Nanobody variants against a CopG family protein

The target was a ribbon-helix-helix protein of the CopG family from Lachnospiraceae, possibly a single domain of it: MEMKTISFKMTDEEIAMLDSEAKRANMSRSDYIRNNINNRAVSVIDKSKEFYQCLIKLNEAIEATELKMGCGELTFIREAEAMLWQQLYL

The starting nanobody, numbered sequentially along its chain, was: QVQLQESGGGLVQPGGSLRLSCAASGSISSFNVMGWYRQTPGNQRELVATIDTRGLTAYADSLKGRFTISRENAENTVYLQMNSLKPEDTAIYYCKYMAVTGGGEFVRYWGQGTQVTVSS

Here is the predicted structure of the unmutated complex.
């Protein structure tokens, strides 16, 4: 496959880090960059929506149980629920 | 200490539309979830739709896109647009507010409900 030259600028700190990592990997700069590009999986995962929908289902189950058992019986479950809701927005 | 004021219920013919509104007031958390649930006599309240302050939504599977929830954050108000209404949509519709307070407490408030009746 034909190789083409590209050029871009880096800071001195970025160059030092690139050279250090490439040396540890026993690679040239170019090989190290290409390896990271080729091995990098880029995926967009909408975990927020799925997590939100799961929390809504959990909330529904807790509400239904609370109707049958009374509010005081579920205090620890409600505290855990609150912690999960907080994770959605960290 | 959140108060919910529902409006927009009423009588409508099958195939018609209604728009429900719920305005929240009081100690409103910057992050919260508001939504609509409905209840027929002898049954538990069931989810209709929810929406959080970022716009993430959840809907009951059975609605098949007939209902749309939206919100206006500046007014702490949520809306339920109900289209293609059927007699089985007849129920009391309740607004719900949920949030985690600054102190970490999970709070929940219900509205008083608004009747929706779909009948010829």
């Amino acid at each position: 496959m034909e190789m083409k030259t590209i050029s871009f600028k880096m800071t001195d700190e970025e160059i030092a880090m690139l050279d250090s990592e490439a040396k540890r990997a026993n690679m040239s700069r170019s090989d190290y960059i290409r390896n990271n590009i080729n091995n990098r999986a880029v995926s967009v995962i909408d975990k927020s929506k799925e997590f939100y929908q799961c929390l809504i289902k959990l909330n529904e189950a807790i509400e239904a149980t609370e109707l049958k058992m009374g509010c005081g019986e579920l205090t620890f479950i409600r505290e855990a629920e609150a912690m999960l809701w907080q994770q959605l927005y960290l | 200490q959140v108060q919910l004021q529902e409006s927009g219920g009423g009588l409508v013919q099958p195939g018609g539309s209604l728009r429900l509104s719920c305005a929240a007031s009081g100690s409103i958390s910057s992050f919260n979830v508001m939504g609509w649930y409905r209840q027929t006599p002898g049954n538990q309240r069931e989810l209709v739709a929810t929406i959080d302050t970022r716009g993430l939504t959840a809907y009951a599977d059975s609605l098949k896109g007939r209902f749309t929830i939206s919100r206006e954050n500046a007014e702490n108000t949520v809306y339920l647009q109900m289209n293609s209404l059927k007699p089985e949509d007849t129920a009391i519709y309740y607004c719900k507010y949920m949030a985690v307070t600054g102190g970490g407490e999970f709070v929940r408030y219900w509205g008083q409900g608004t009747q929706v009746t779909v009948s010829s």

All structures and effects of substitutions described here were inferred from computational predictions, not measured.

The first variant combined p.Arg54Lys in CDR2 with p.Glu105Arg in CDR3. Arg54 had rested against target Tyr89, while Glu105 had no lasting contact. The predicted outcome for target engagement was an improvement, making this the incumbent. Lys54 hydrogen-bonded to the backbone of target Leu88. Arg105 found no stable partner, though its charge may have suited the glutamate-rich surface.

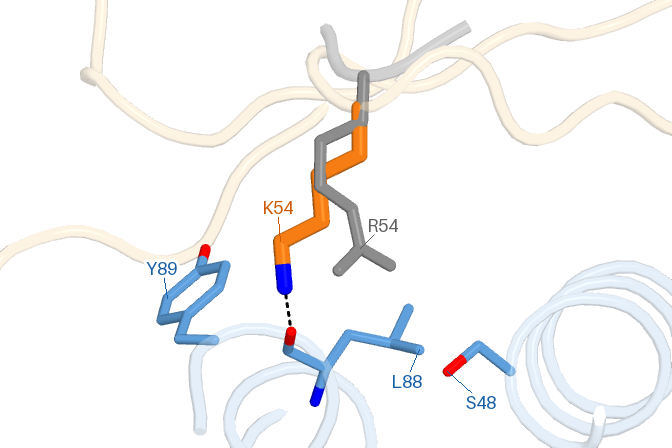
The p.Arg54Lys site with target Ser48, Leu88 and Tyr89, showing the old side chain in gray, the new in orange and target residues in blue. These views use one predicted model apiece and draw its polar contacts as dashes; the text follows the consensus of the predictions, so the two can differ.

Next came p.Ile51Ala and p.Lys96Val. The Ile51 backbone had hydrogen-bonded to target Tyr52; Lys96, in CDR3, had a hydrogen bond to target Asn59 and a salt bridge to Glu63. The predicted binding outlook was negative, and the pair was dropped. The nanobody could not be placed reliably. Losing the lysine's charge was a plausible cause, though not an isolated one.

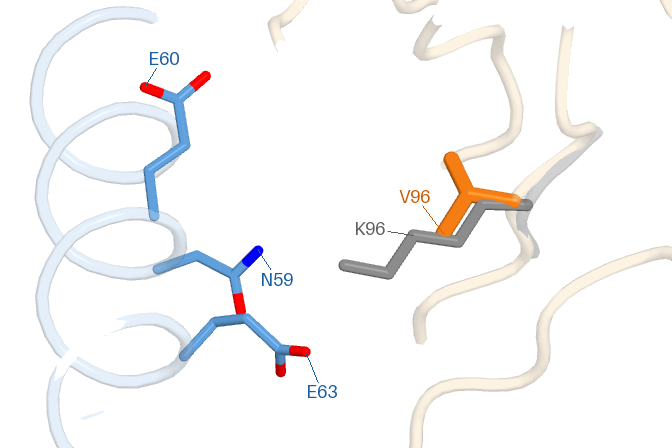
The p.Lys96Val site with target Asn59, Glu60 and Glu63.

The substitution p.Gly104Asn altered a CDR3 residue that had only grazed target Ala82 and Gln86. Predicted affinity was essentially unaltered, and the incumbent stayed. Asn104 hydrogen-bonded to target Gln86, apparently too peripheral a contact to matter.

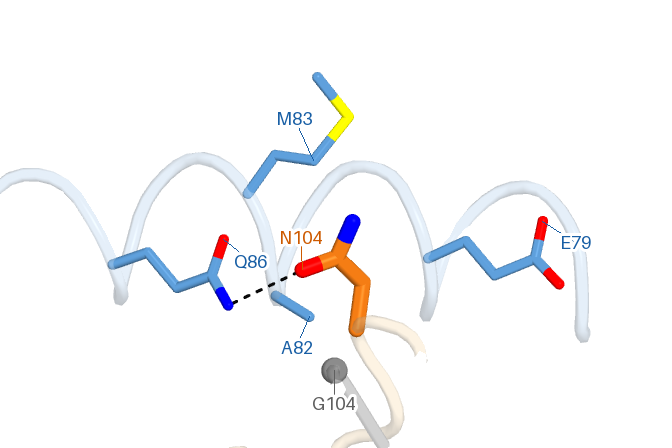
The p.Gly104Asn site with target Glu79, Ala82, Met83 and Gln86.

The same p.Gly104Asn was then joined by p.Phe31Ile in CDR1, where the ring had lain against target Trp85, Leu88 and Tyr89. The complex was expected to form more readily, and both were kept. Ile31 touched only Tyr89, which now also packed and hydrogen-bonded with binder Asp52, while Lys54 lost its backbone bond. Since Asn104 alone had been neutral, the smaller residue at 31 probably helped, perhaps by letting CDR2 settle.

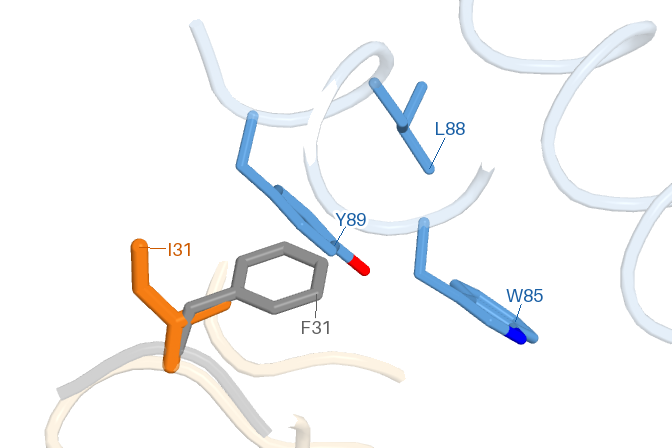
The p.Phe31Ile site with target Trp85, Leu88 and Tyr89.

Another variant carried p.Thr50Asp and p.Arg105Gln. Thr50, in CDR2, had hydrogen-bonded to target Tyr52 and leaned on Ile56; Arg105 had brushed target Glu73. The computed result was a loss of engagement, so neither was retained. Asp50 still met Ile56 but lost the hydrogen bond, and Gln105 had no persistent partner. Both made the binder more negative, probably unhelpful against an acidic surface.

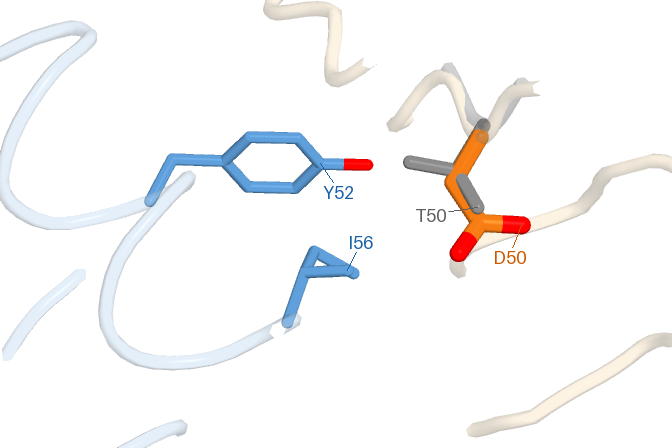
The p.Thr50Asp site with target Tyr52 and Ile56.

With p.Ile51Lys and p.Asn104Leu, the positions changed were one whose backbone bonded to target Tyr52 and one that skimmed target Glu79, Ala82, Met83 and Gln86. The binding forecast was neutral, leaving the incumbent in place. Lys51 only brushed Tyr52 and Leu104 settled against Met83, suggesting either tolerant positions or offsetting effects.

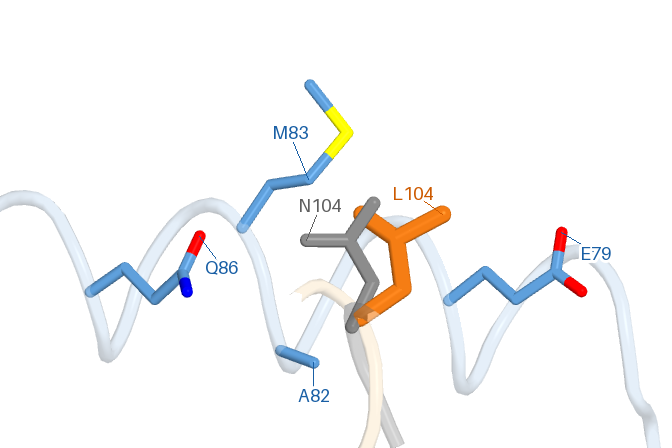
The p.Asn104Leu site with target Glu79, Ala82, Met83 and Gln86.

Within CDR2, p.Asp52Trp accompanied p.Thr57Val. Asp52 had touched target Tyr52 and Tyr89, hydrogen-bonding to the latter, and the Thr57 backbone had bonded to target Gln53. Modelled affinity was compromised, and the variant was discarded. Trp52 reached both tyrosines and Leu88, but these hydrogen bonds disappeared, as did one from framework Tyr37 to target Glu60. Added hydrophobic contact apparently could not compensate.

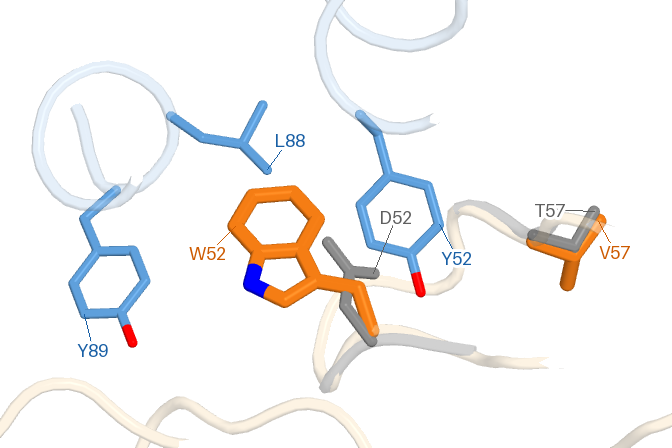
The p.Asp52Trp and p.Thr57Val sites with target Tyr52, Leu88 and Tyr89.

Then p.Thr50Asp returned with p.Ala58Val, both in CDR2 at residues that had faced target Tyr52 and Ile56. The complex was predicted to form far less readily, and the incumbent held. Val58 added contact with target Gln53, but Asp50 lay near the like-charged target Glu60, and the hydrogen bonds from binder positions 37, 50 and 57 vanished. Repulsion and crowding may both have contributed.

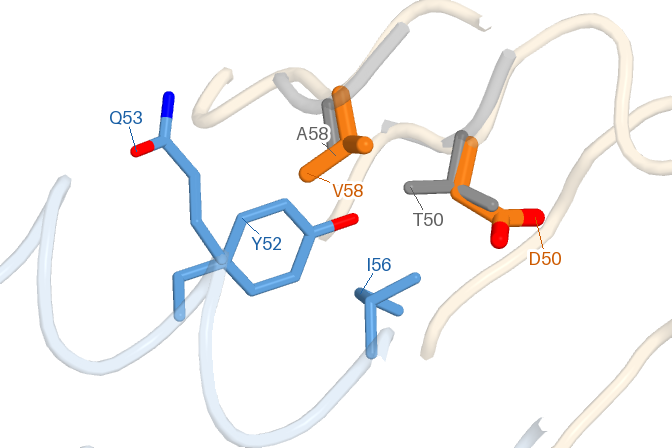
The p.Ala58Val and p.Thr50Asp sites with target Tyr52, Gln53 and Ile56.

Position 58 changed again in p.Ala58Asp, paired with p.Arg108Ser in CDR3. Arg108 had formed salt bridges with target Glu63 and Glu73 while pressing against the positively charged Arg78. Predicted engagement improved, giving a new incumbent. Asp58 shifted to target Gln53, Ser108 hydrogen-bonded to Glu63, and binder Arg105 moved against target Arg78 and Glu79. Relieving repulsion at 108 may have outweighed the lost salt bridges, although Asp58 could equally have been responsible.

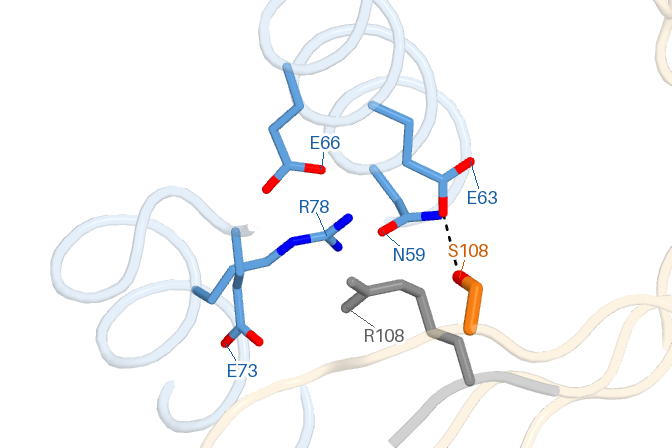
The p.Arg108Ser site with target Asn59, Glu63, Glu66, Glu73 and Arg78.

The pair p.Thr50Val and p.Asp52Val replaced the side chains that hydrogen-bonded to target Tyr52 and Tyr89, respectively. The computed binding outlook was strongly negative, and both were rejected. The valines preserved the packing but could not make those bonds, and binder Ile51 lost its backbone bond too. The tyrosines seemed to need polar partners as well as a fitting shape.

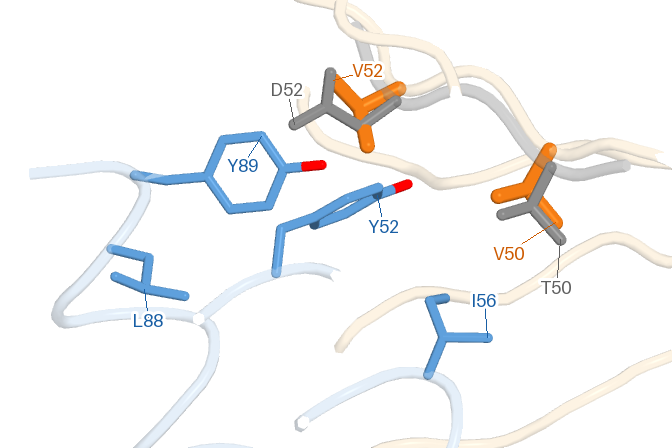
The p.Asp52Val and p.Thr50Val sites with target Tyr52, Ile56, Leu88 and Tyr89.

In CDR3, p.Gly103Asp was tried with p.Phe106Leu. Gly103 had grazed target Glu79; Phe106 had contacted target Asn59, Glu81, Ala82 and Trp85, with backbone hydrogen bonding to Arg78. Predicted affinity fell, so the incumbent remained. Leu106 lost Ala82 and Arg78, Asp103 found no regular partner, and binder Arg105 lost its salt bridge to target Glu73. A poorer fit or the added negative charge may have displaced the loop.

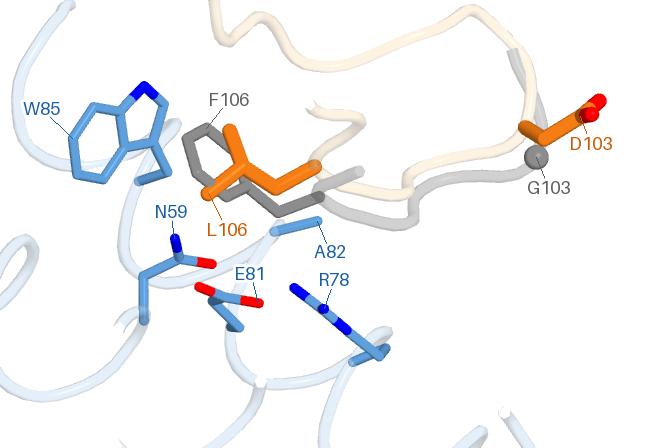
The p.Phe106Leu and p.Gly103Asp sites with target Asn59, Arg78, Glu81, Ala82 and Trp85.

The single substitution p.Val33Pro changed a CDR1 residue lying against target Tyr52 and Trp85. The modelled complex was expected to form more readily, and this became the incumbent. Pro33 kept both contacts, while binder Ile31 gained target Trp85 and Lys96 recovered a hydrogen bond to target Asn59. Proline packs well against aromatic rings and may also have stiffened the loop.

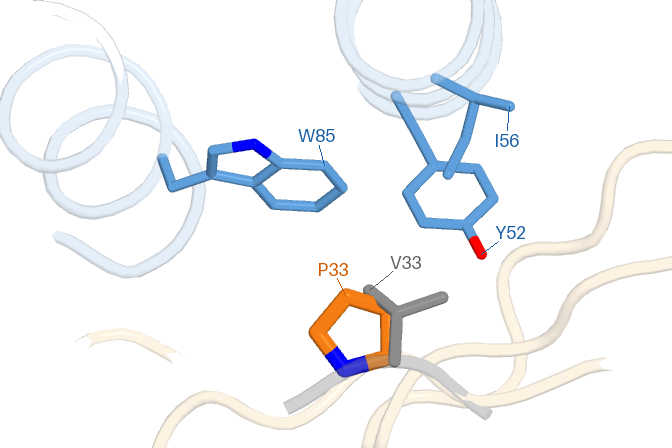
The p.Val33Pro site with target Tyr52, Ile56 and Trp85.

Next, p.Thr57Asn was combined with p.Arg105Lys. Thr57 had its backbone bond to target Gln53, and Arg105 a salt bridge to target Glu73 and contact with Arg78. No real change in engagement was predicted, and neither was adopted. Asn57 and Lys105 preserved the backbone bond and salt bridge, probably the features that mattered.

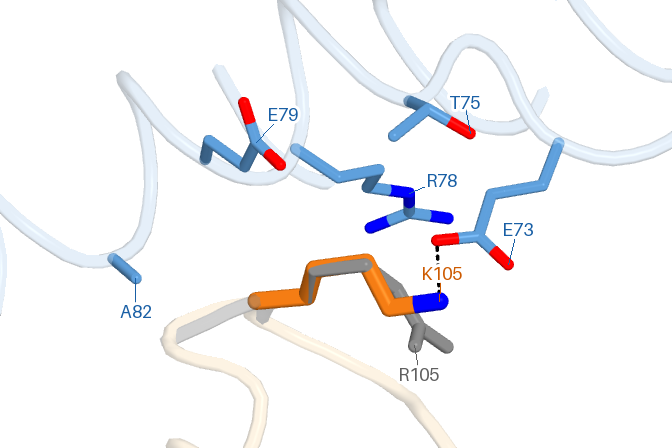
The p.Arg105Lys site with target Glu73, Thr75, Arg78, Glu79 and Ala82.

That arginine was replaced again in p.Arg105Tyr, alongside p.Ile31Val; Ile31 had touched target Trp85, Gln86 and Tyr89. The predicted outlook for binding was unfavorable, and the incumbent stood. Val31 reached only Tyr89. Tyr105 lay along target Thr75, Arg78 and Glu79 without the salt bridge, so lost packing or lost charge could explain the decline.

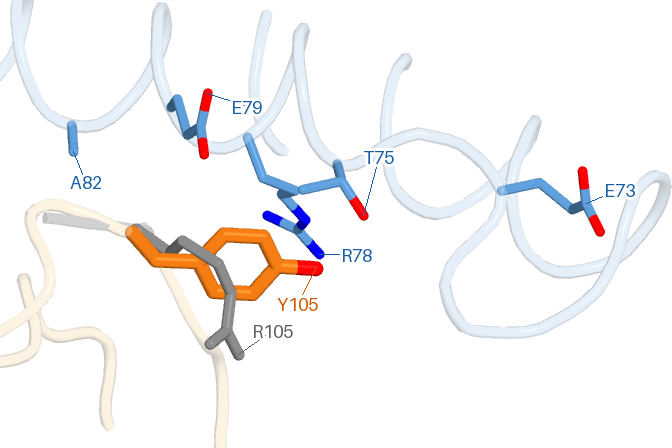
The p.Arg105Tyr site with target Glu73, Thr75, Arg78, Glu79 and Ala82.

On its own, p.Phe106Asn removed the ring that had nestled against target Glu81, Ala82 and Trp85. Computed affinity was severely compromised, and the substitution was dropped. Asn106 touched only Ala82, and both its backbone bonding to target Arg78 and the Arg105 salt bridge were gone. The ring had probably anchored this part of CDR3.

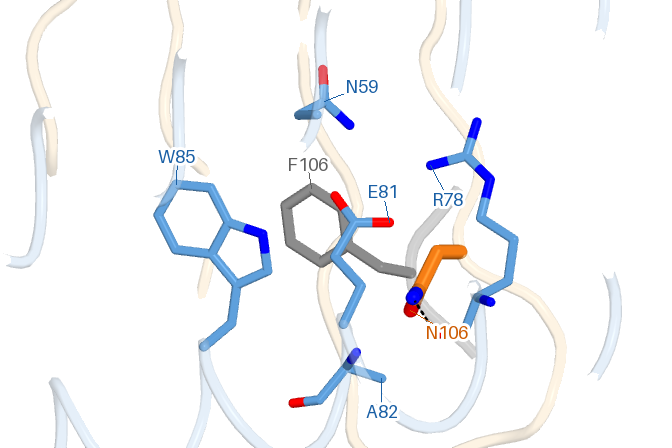
The p.Phe106Asn site with target Asn59, Arg78, Glu81, Ala82 and Trp85.

Another variant joined p.Ile31Arg and p.Asp52Tyr, at residues that had both touched target Tyr89, Asp52 with a hydrogen bond. Its complex was predicted to form much less readily, and it was set aside. No dependable binding geometry emerged, so contacts could not explain the loss.

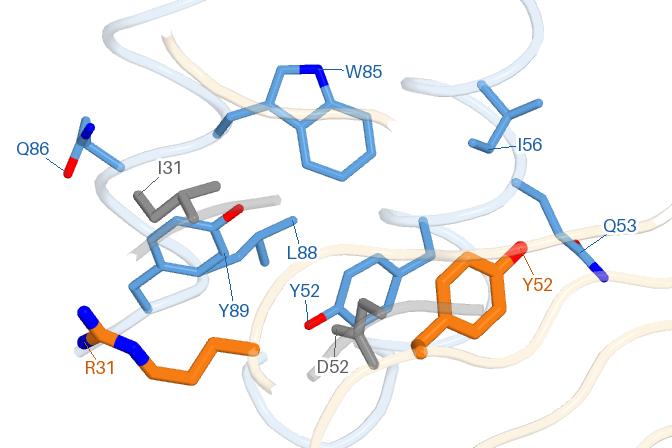
The p.Asp52Tyr and p.Ile31Arg sites with target Tyr52, Trp85, Gln86, Leu88 and Tyr89.

Then p.Asp52Tyr was tried alone, replacing the aspartate beside target Tyr52 and Tyr89. The predicted outcome was a large loss of engagement, leaving the incumbent unchanged. Placement was again unreliable, so this substitution sufficed without Arg31. With valine and tryptophan also appearing in poorer variants, the site seemed to favor a small hydrogen-bond acceptor.

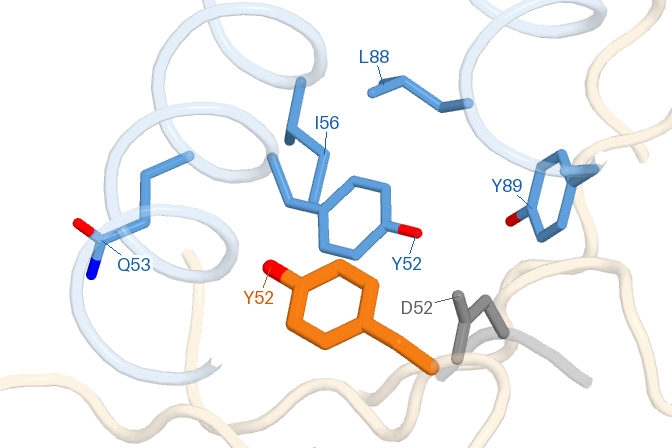
The p.Asp52Tyr site with target Tyr52, Gln53, Ile56, Leu88 and Tyr89.

The substitutions p.Leu56Phe and p.Phe106Val changed the CDR2 leucine that had touched target Ser48, Lys49, Tyr52 and Leu88, and the CDR3 ring beside target Trp85. The binding forecast was negative, and neither was kept. Phe56 lost Leu88, while Val106 lost Trp85 and the backbone bonds to target Arg78. Valine was probably too short, though Phe56 may have shared the blame.

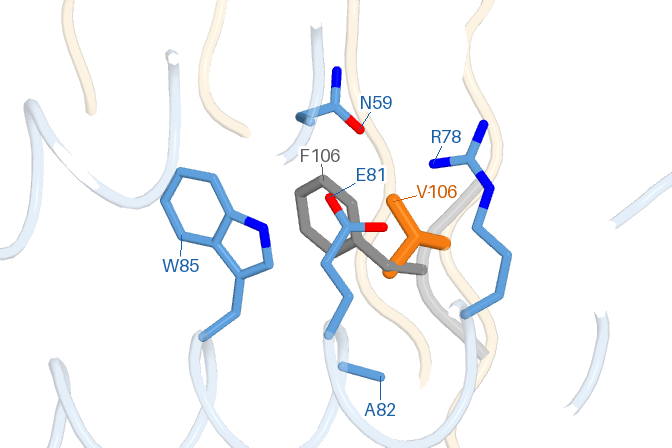
The p.Phe106Val site with target Asn59, Arg78, Glu81, Ala82 and Trp85.

The best design overall carried p.Phe31Ile, p.Val33Pro, p.Arg54Lys, p.Ala58Asp, p.Gly104Asn, p.Glu105Arg and p.Arg108Ser. It was predicted to bind far better than the starting nanobody, with moderate confidence in the modelled interface.

Its sequence was: QVQLQESGGGLVQPGGSLRLSCAASGSISSINPMGWYRQTPGNQRELVATIDTKGLTDYADSLKGRFTISRENAENTVYLQMNSLKPEDTAIYYCKYMAVTGGNRFVSYWGQGTQVTVSS

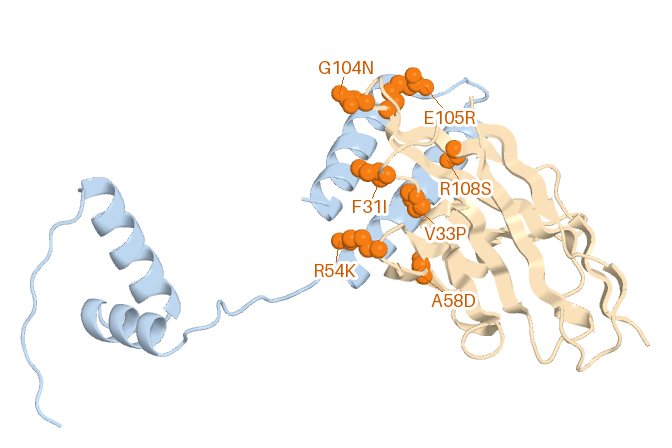
The final complex, with the target in pale blue, the binder in pale orange and side chains differing from the start as orange spheres.

The predictions favored a binder that met target Tyr52, Trp85 and Tyr89 with compact hydrophobic residues, Ile31 and Pro33, and small hydrogen-bonding ones, Thr50 and Asp52, with Leu56 and Lys54 alongside. In CDR3 they favored the Phe106 ring against target Ala82 and Trp85, and positive charges at 96 and 105 facing target Glu63 and Glu73. Asp58 and Ser108 were favored as a pair, and position 104 appeared tolerant. They argued most clearly against tyrosine at binder position 52 and asparagine at 106 and, from paired substitutions, against aspartate at 50, smaller aliphatic residues at 106, and trading hydrogen bonds or those positive charges for hydrophobic contact.